The surface that the binder covers is a stretch of β-strand, together with adjoining loops and parts of neighboring helices, on a type III secretion system effector protein from Enterobacterales. The binder is a 93-residue miniprotein. All structures and outcomes here are computational predictions, and no effect on binding has been measured experimentally.

Target sequence: MKDAYESVRKTKHGKEMIDKLESSNHTYIFREPRKGMEHTCYDPTEFIFYIEKDSDHTSCQSQGKDKACKMTPTPLSVVIAHEMGHAMGEKDDDPGHMNNVKKYENPVRKEMGIPDRMKY

Starting binder sequence: QLYEVFIINQEEVMPTLELGEDPENPMELEVLRRGDYVIIILRKGGEEVLFDRTSINANVEEIVREVEGIDEEERERLREALEEVLRELRRQQ

Computed backbone of the complex, before any changes:
Amino acid sequence: MKDAYESVRKTKHGKEMIDKLESSNHTYIFREPRKGMEHTCYDPTEFIFYIEKDSDHTSCQSQGKDKACKMTPTPLSVVIAHEMGHAMGEKDDDPGHMNNVKKYENPVRKEMGIPDRMKY
Amino acid sequence: QLYEVFIINQEEVMPTLELGEDPENPMELEVLRRGDYVIIILRKGGEEVLFDRTSINANVEEIVREVEGIDEEERERLREALEEVLRELRRQQ
């Protein structure tokens, strides 16, 4: 988990998110979900990132122009970047839930040489 | 497969401490710090039995009293280990 977090820091967009978290008056925590909690998520009241580090995360990844996206394993670093986007203020309350992906996840994917995520 | 927790701007980390004598049911203490902010994590047999966000100056007895799933010998070992860890962290400031 910490190695994946440091991989996000190596990107320009990831570093911008991390610099904001580090300069905050809040203490941010990364941990695995509690027993009975089944989802990777961000708790904005406690400032906790719950990351399922051993789960088979997947997302519909671009295959280029005029091709349907393909469900593909998501690197843990990309999972972390997405959740940090929630800490930046992108809640999944927009139609289609793509604002966080477009604003925070895909820019990190691009810097890592990973194709864009096309669907939530 | 080990549970993983970390704090953004985490400072020096104490080694994970083994508090039990049963290799089939290990009892592991992990303490994380950022300044005066401390996270105390106890695992028994790989399951989390304590996750407490507190101060480096916390009252250890109040923390250990409320821990579920450990016996009195284990509770005393936890108390002694936490007193020593928090004392060492305060010394390093």
């Amino acid at each position: 988990m910490k190695d994946a977090y440091e991989s996000v820091r190596k990107t320009k967009h990831g570093k911008e998110m991390i610099d904001k978290l580090e300069s905050s008056n809040h203490t941010y925590i990364f941990r695995e979900p509690r027993k009975g909690m089944e989802h990777t998520c961000y708790d904005p009241t406690e400032f906790i990132f719950y990351i399922e580090k051993d789960s088979d995360h997947t997302s519909c990844q671009s295959q280029g122009k005029d091709k349907a996206c393909k469900m593909t394993p998501t690197p843990l670093s990309v999972v972390i970047a997405h959740e940090m986007g929630h800490a930046m203020g992108e809640k999944d309350d927009d139609p289609g839930h793509m604002n966080n992906v477009k604003k925070y996840e895909n820019p990190v994917r691009k810097e890592m040489g990973i194709p864009d995520r096309m669907k939530y | 497969q080990l549970y993983e927790v970390f704090i953004i701007n985490q400072e020096e980390v104490m080694p994970t401490l083994e508090l039990g004598e049963d290799p089939e049911n290990p009892m592991e203490l992990e303490v994380l710090r950022r300044g005066d902010y401390v996270i105390i994590i106890l695992r028994k047999g790989g399951e989390e039995v304590l996750f407490d966000r507190t101060s480096i100056n916390a009252n250890v007895e109040e923390i250990v009293r409320e821990v579920e799933g450990i016996d009195e010998e284990e509770r005393e070992r936890l108390r002694e280990a936490l007193e020593e860890v928090l004392r060492e962290l305060r010394r390093q400031q």

The binder's N-terminal loop runs alongside the target's strand, with Phe6 and Ile8 forming backbone hydrogen bonds to target Phe30 and Tyr28. Strands of the binder lie over target Thr27, Ile29 and Arg31. Each variant is built on the running best, initially this design, and all replacements are in the binder.

With N9S, I39P and F51Y, the binder is expected to bind far less tightly. Originally, its Asn9 hydrogen-bonds to the backbone of target Glu22, while Ile39 and Phe51 rest on target Ile29 and Arg31, respectively. The variant has no reliable docked position. Proline lacks a backbone amide hydrogen and may disrupt the binder's sheet, although its effect is not isolated.

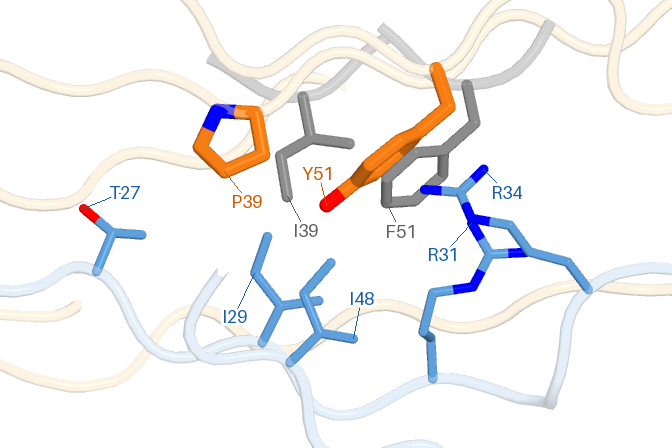
F51Y and I39P near target Ile29 and Arg31, with old side chains gray, new ones orange and target residues blue. Only one of the repeated predictions is pictured each time, with dashes for its possible hydrogen bonds; only those that persist from model to model count as bonds in the text.

The combination Q1E, I8V and R34K is likely neutral for binding, relative to the running best, and is not kept. Binder Val8 retains isoleucine's contacts with target Tyr5, Leu21, Glu22, Tyr28 and Phe30, suggesting that a smaller branched hydrophobe suffices. Binder Lys34 loses arginine's hydrogen bonds to target His26 and Thr27, and Glu1 brings like charge near target Asp54, without evident net cost.

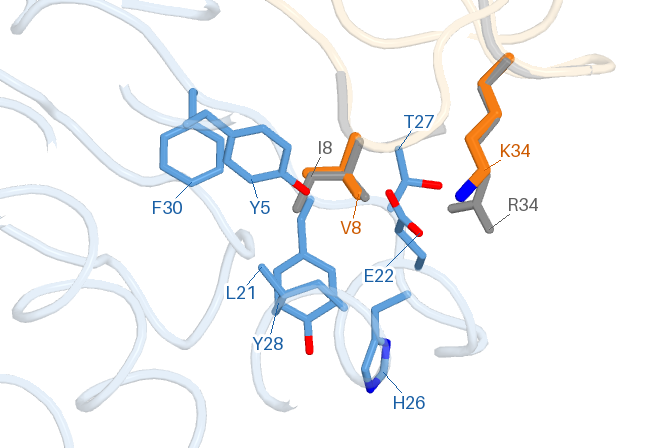
I8V and R34K with target Tyr5, Leu21, His26 and Thr27.

When F6L, I7N and N9D are introduced, predicted binding is greatly weakened, and no convincing complex forms. Binder Phe6 ordinarily lies against target Met1, Lys2, Tyr5 and Phe30, where leucine may substitute poorly for a flat ring. Aspartate at binder position 9 could also be repelled by target Glu22.

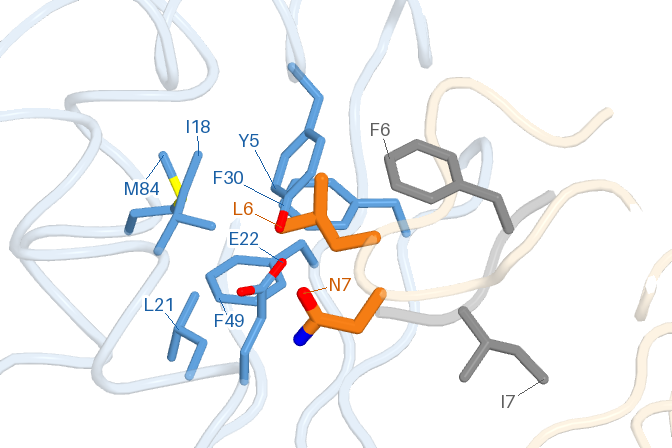
F6L and I7N, overlaid on the earlier design's pose, with target Tyr5, Leu21 and Phe30.

In this model, Q1P, V5P and F6H appear to leave the binder much worse at binding, with its placement uncertain. Histidine keeps a ring at position 6 but is more polar. Proline replaces a valine that leans on target Arg31 and may distort the backbone pairing next to it.

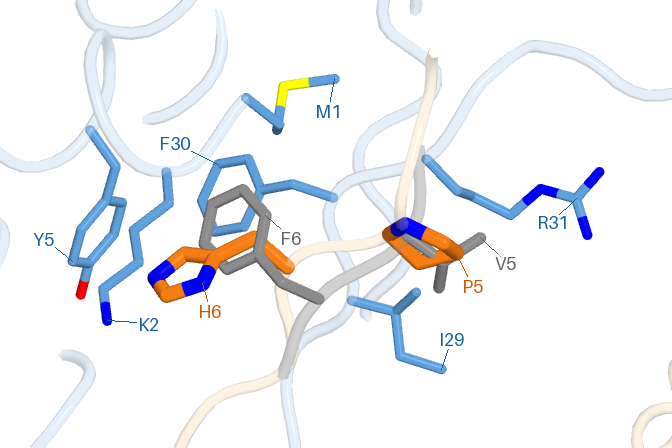
F6H and V5P with target Tyr5, Phe30 and Arg31.

The pair I7M and R34G weakens predicted binding. Binder Met7 settles against target Thr27, which isoleucine only grazes, but Gly34 gives up arginine's hydrogen bonds. Since the lysine variant loses those bonds without a clear penalty, glycine's flexibility in a strand, or the methionine itself, may be responsible.

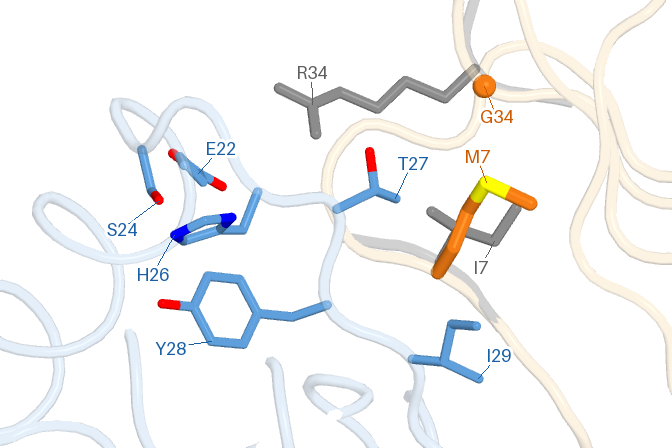
I7M and R34G with target His26 and Thr27.

Given Y3L and I8V, the model would expect essentially unaltered binding, so the starting design stays. Binder Leu3 contacts target Glu32 as tyrosine does, and Val8 again preserves the packing and backbone pairing of isoleucine.

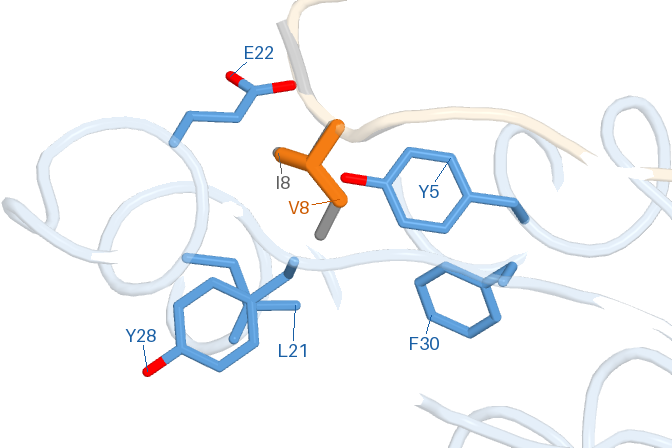
I8V among target Tyr5, Leu21, Glu22, Tyr28 and Phe30.

With E4D, F6D and Y37R, the predicted hold on the target is far weaker, and docking is unresolved. The shorter Asp4 may fail to reach the backbone of target Met1 and Lys2, to which binder Glu4 hydrogen-bonds. Asp6 puts charge into a largely nonpolar site, and Arg37 removes a ring from target Thr27.

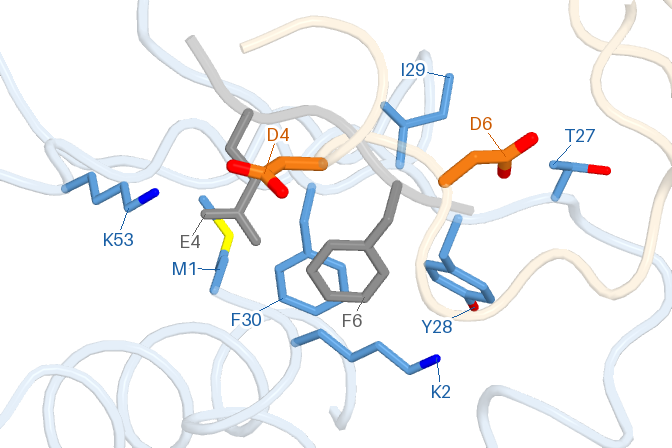
E4D and F6D with target Met1, Lys2 and Phe30.

Together, I7L and Y37H are likely beneficial for binding, and this variant becomes the running best. Binder Leu7 packs against target Thr27 and Ile29, whereas isoleucine makes only glancing contact. His37 keeps tyrosine's contact with target Thr27 and adds a hydrogen bond to it, while binder Arg34 gains bonds to the backbone of target Ser24 and Asn25. A closer fit around this loop plausibly explains the gain, though neither replacement can be credited alone.

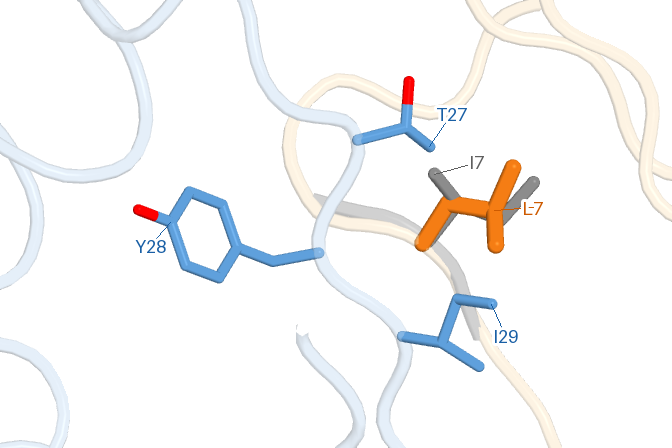
I7L with target Thr27, Tyr28 and Ile29.

Once L7Q and I8M enter the running best, modeled binding falls sharply. Binder Met8 keeps isoleucine's contacts and also reaches target Ile18, but the polar Gln7 loses target Ile29, and binder Arg34 forfeits its recently gained contacts. Deeper reach at position 8 apparently does not compensate.

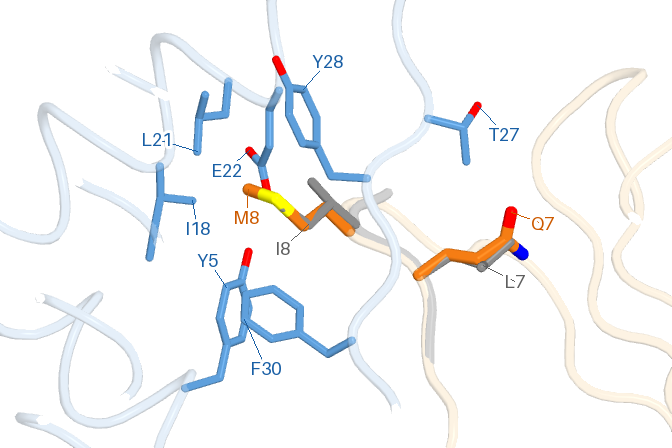
I8M and L7Q with target Ile18, Leu21 and Thr27.

H37Y, E47D and F51L appear, in the model, to make a much poorer binder. Restoring tyrosine removes the hydrogen bond to target Thr27, and Asp47 loses glutamate's salt bridge to target Lys35. Binder Phe51 spans target Ile29 and Arg31 in the running best, whereas leucine only brushes Arg31. Any of these losses may contribute.

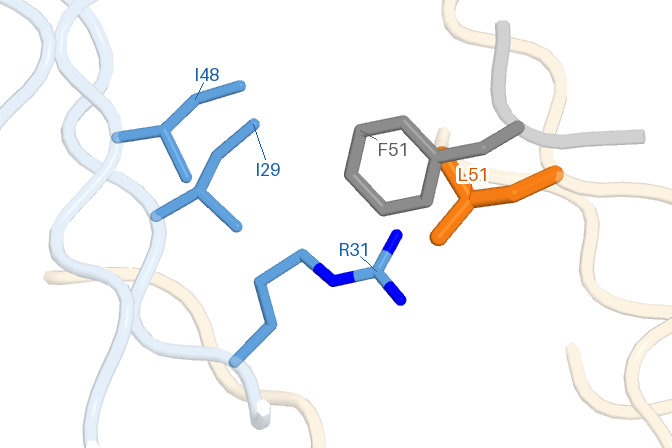
F51L with target Ile29 and Arg31.

The set E4S, F6E and H37R severely weakens predicted binding and leaves no credible pose. Serine cannot reproduce the salt bridge that binder Glu4 now makes with target Lys53, and glutamate seems ill suited to phenylalanine's place against target Tyr5 and Phe30.

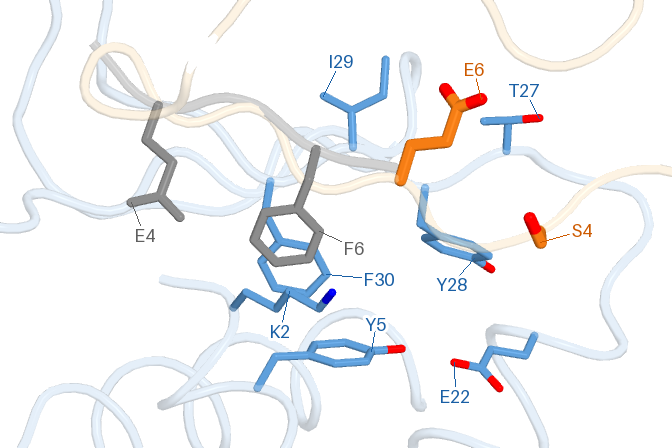
F6E and E4S with target Lys2, Tyr5 and Phe30.

Given L2I and F51I, the model would expect greatly diminished binding, and it cannot place the binder reliably. Binder Leu2 hydrogen-bonds to target Lys53 through its backbone, which isoleucine could also do. The likelier cause is therefore the loss of the broad ring over target Ile29 and Arg31.

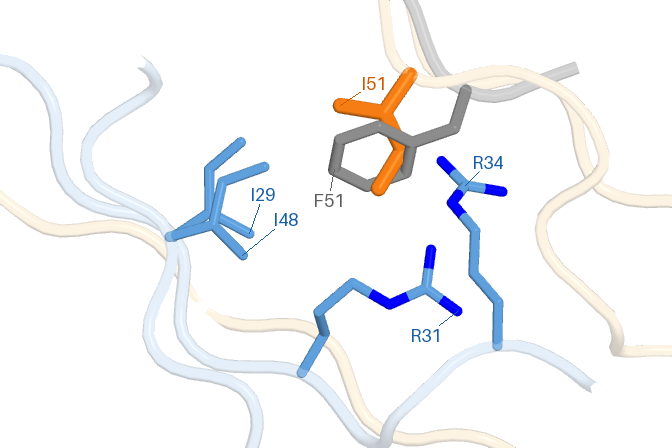
F51I with target Ile29, Arg31 and Ile48.

With V5T, I39V and R53H, the binder is expected to bind more tightly, and all three are carried forward. Binder Thr5 stays on target Arg31, while Val39 and His53 stay on target Ile29. Histidine actually surrenders arginine's salt bridge to target Glu46 and its hydrogen bonds to the target backbone. The contacts do not explain the improvement.

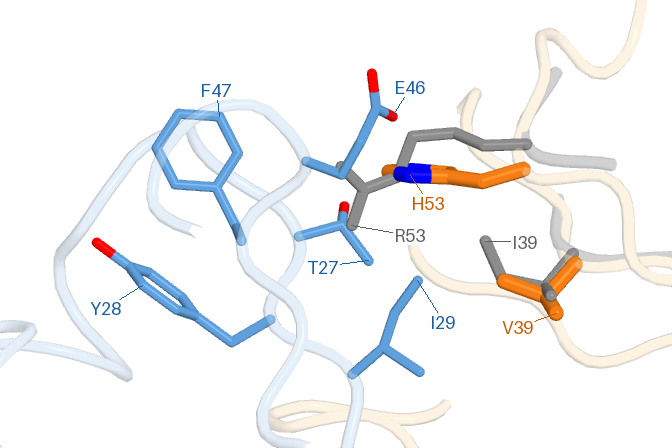
R53H and I39V with target Thr27, Ile29 and Glu46.

Relative to this running best, Y3L, E4Y and F6S are likely very detrimental to binding, and no dependable complex emerges. Because Y3L is tolerated in an earlier variant, suspicion falls on losing the carboxylate that bonds to target Met1 and Lys2, or the ring beside target Phe30.

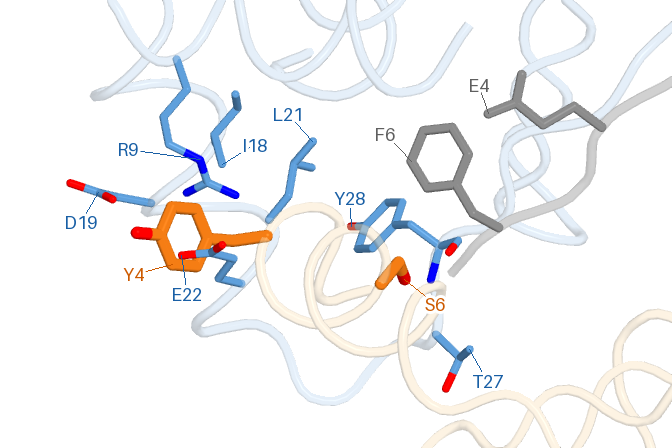
E4Y and F6S, overlaid on the earlier design's pose, with target Ile18, Leu21 and Tyr28.

When I8K and R34Q are introduced, computed binding is much weaker and the pose is ill defined. Lysine would bring charge among target Tyr5, Leu21 and Phe30, and glutamine may be too short for arginine's bonds along target Ser24 to Thr27.

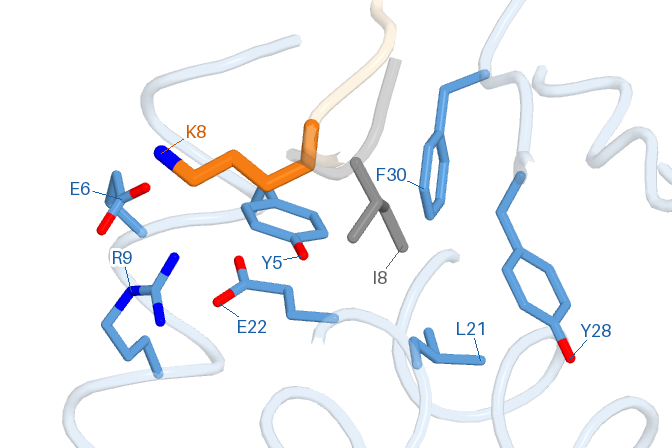
I8K with target Tyr5, Leu21, Tyr28 and Phe30.

In this model, F51E and H53W leave the binder far less able to bind, with no settled position. Both original residues contact target Ile29. Glutamate might pair with target Arg31 but would cover the isoleucine poorly, and tryptophan may crowd it.

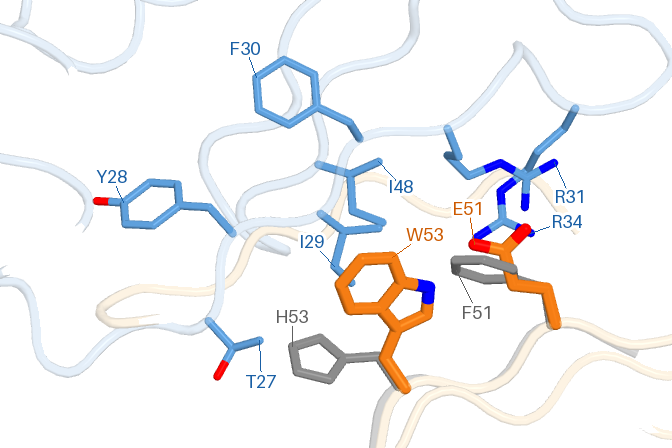
H53W and F51E, overlaid on the earlier design's pose, with target Ile29 and Arg31.

The combination E4D, F6I and E48D greatly weakens predicted binding, again without a trustworthy pose. Isoleucine preserves hydrophobicity at binder position 6 but not aromatic shape. Both acidic side chains also shorten, which may break the bonds from binder Glu4 to the target's N-terminus and the salt bridge from Glu48 to target Arg31.

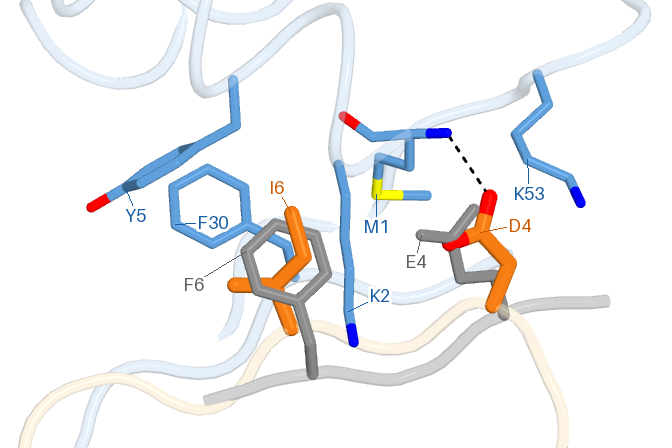
F6I and E4D with target Met1, Lys2, Tyr5 and Phe30.

Given Q1W, F6H and H53Y, the model would expect much poorer binding, and docking remains uncertain. Binder Gln1 scarcely meets the target, so the polar ring against target Phe30 or the larger ring against target Ile29 is the more plausible cause.

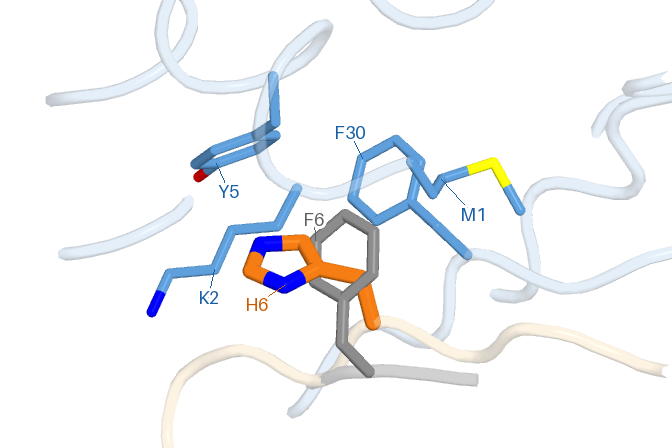
F6H with target Met1, Lys2, Tyr5 and Phe30.

The best design overall carries V5T, I7L, Y37H, I39V and R53H. It has a confidently modeled interface and is predicted to bind far better than the starting design.

Final binder sequence: QLYETFLINQEEVMPTLELGEDPENPMELEVLRRGDHVVIILRKGGEEVLFDHTSINANVEEIVREVEGIDEEERERLREALEEVLRELRRQQ

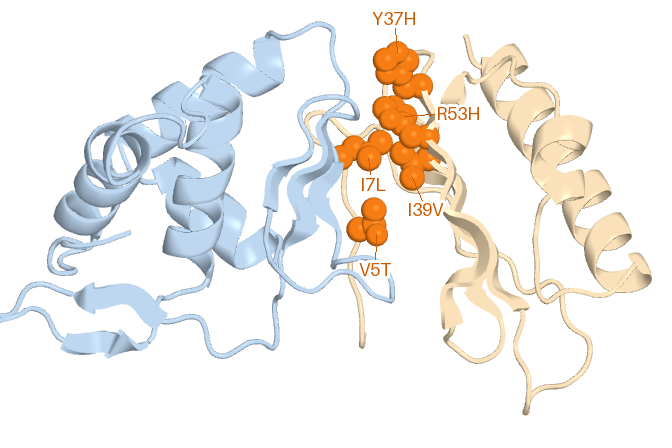
The final complex, with the target pale blue, the binder pale orange and side chains that differ from the start as orange spheres.

The predictions favor a binder whose N-terminal loop pairs with the target's strand and presents phenylalanine at position 6 and a branched hydrophobe, isoleucine or valine, at position 8. Around target Thr27 and Ile29, they favor binder Leu7 with His37, supported by Arg34, although a variant with lysine there is tolerated. Over target Ile29 and Arg31, they favor binder Phe51, accompanied by the compact Thr5, Val39 and His53. Glutamates at binder positions 4, 47 and 48 supply polar contacts with the target's N-terminus, Lys35 and Arg31, respectively.

Every variant that replaces binder Phe6 or Phe51 fares far worse in the model. The predictions also disfavor charge at positions 6 and 8, proline at 5 or 39, shortened glutamates and larger rings at 53. Because replacements are always tried in groups, these preferences remain inferences from combined changes.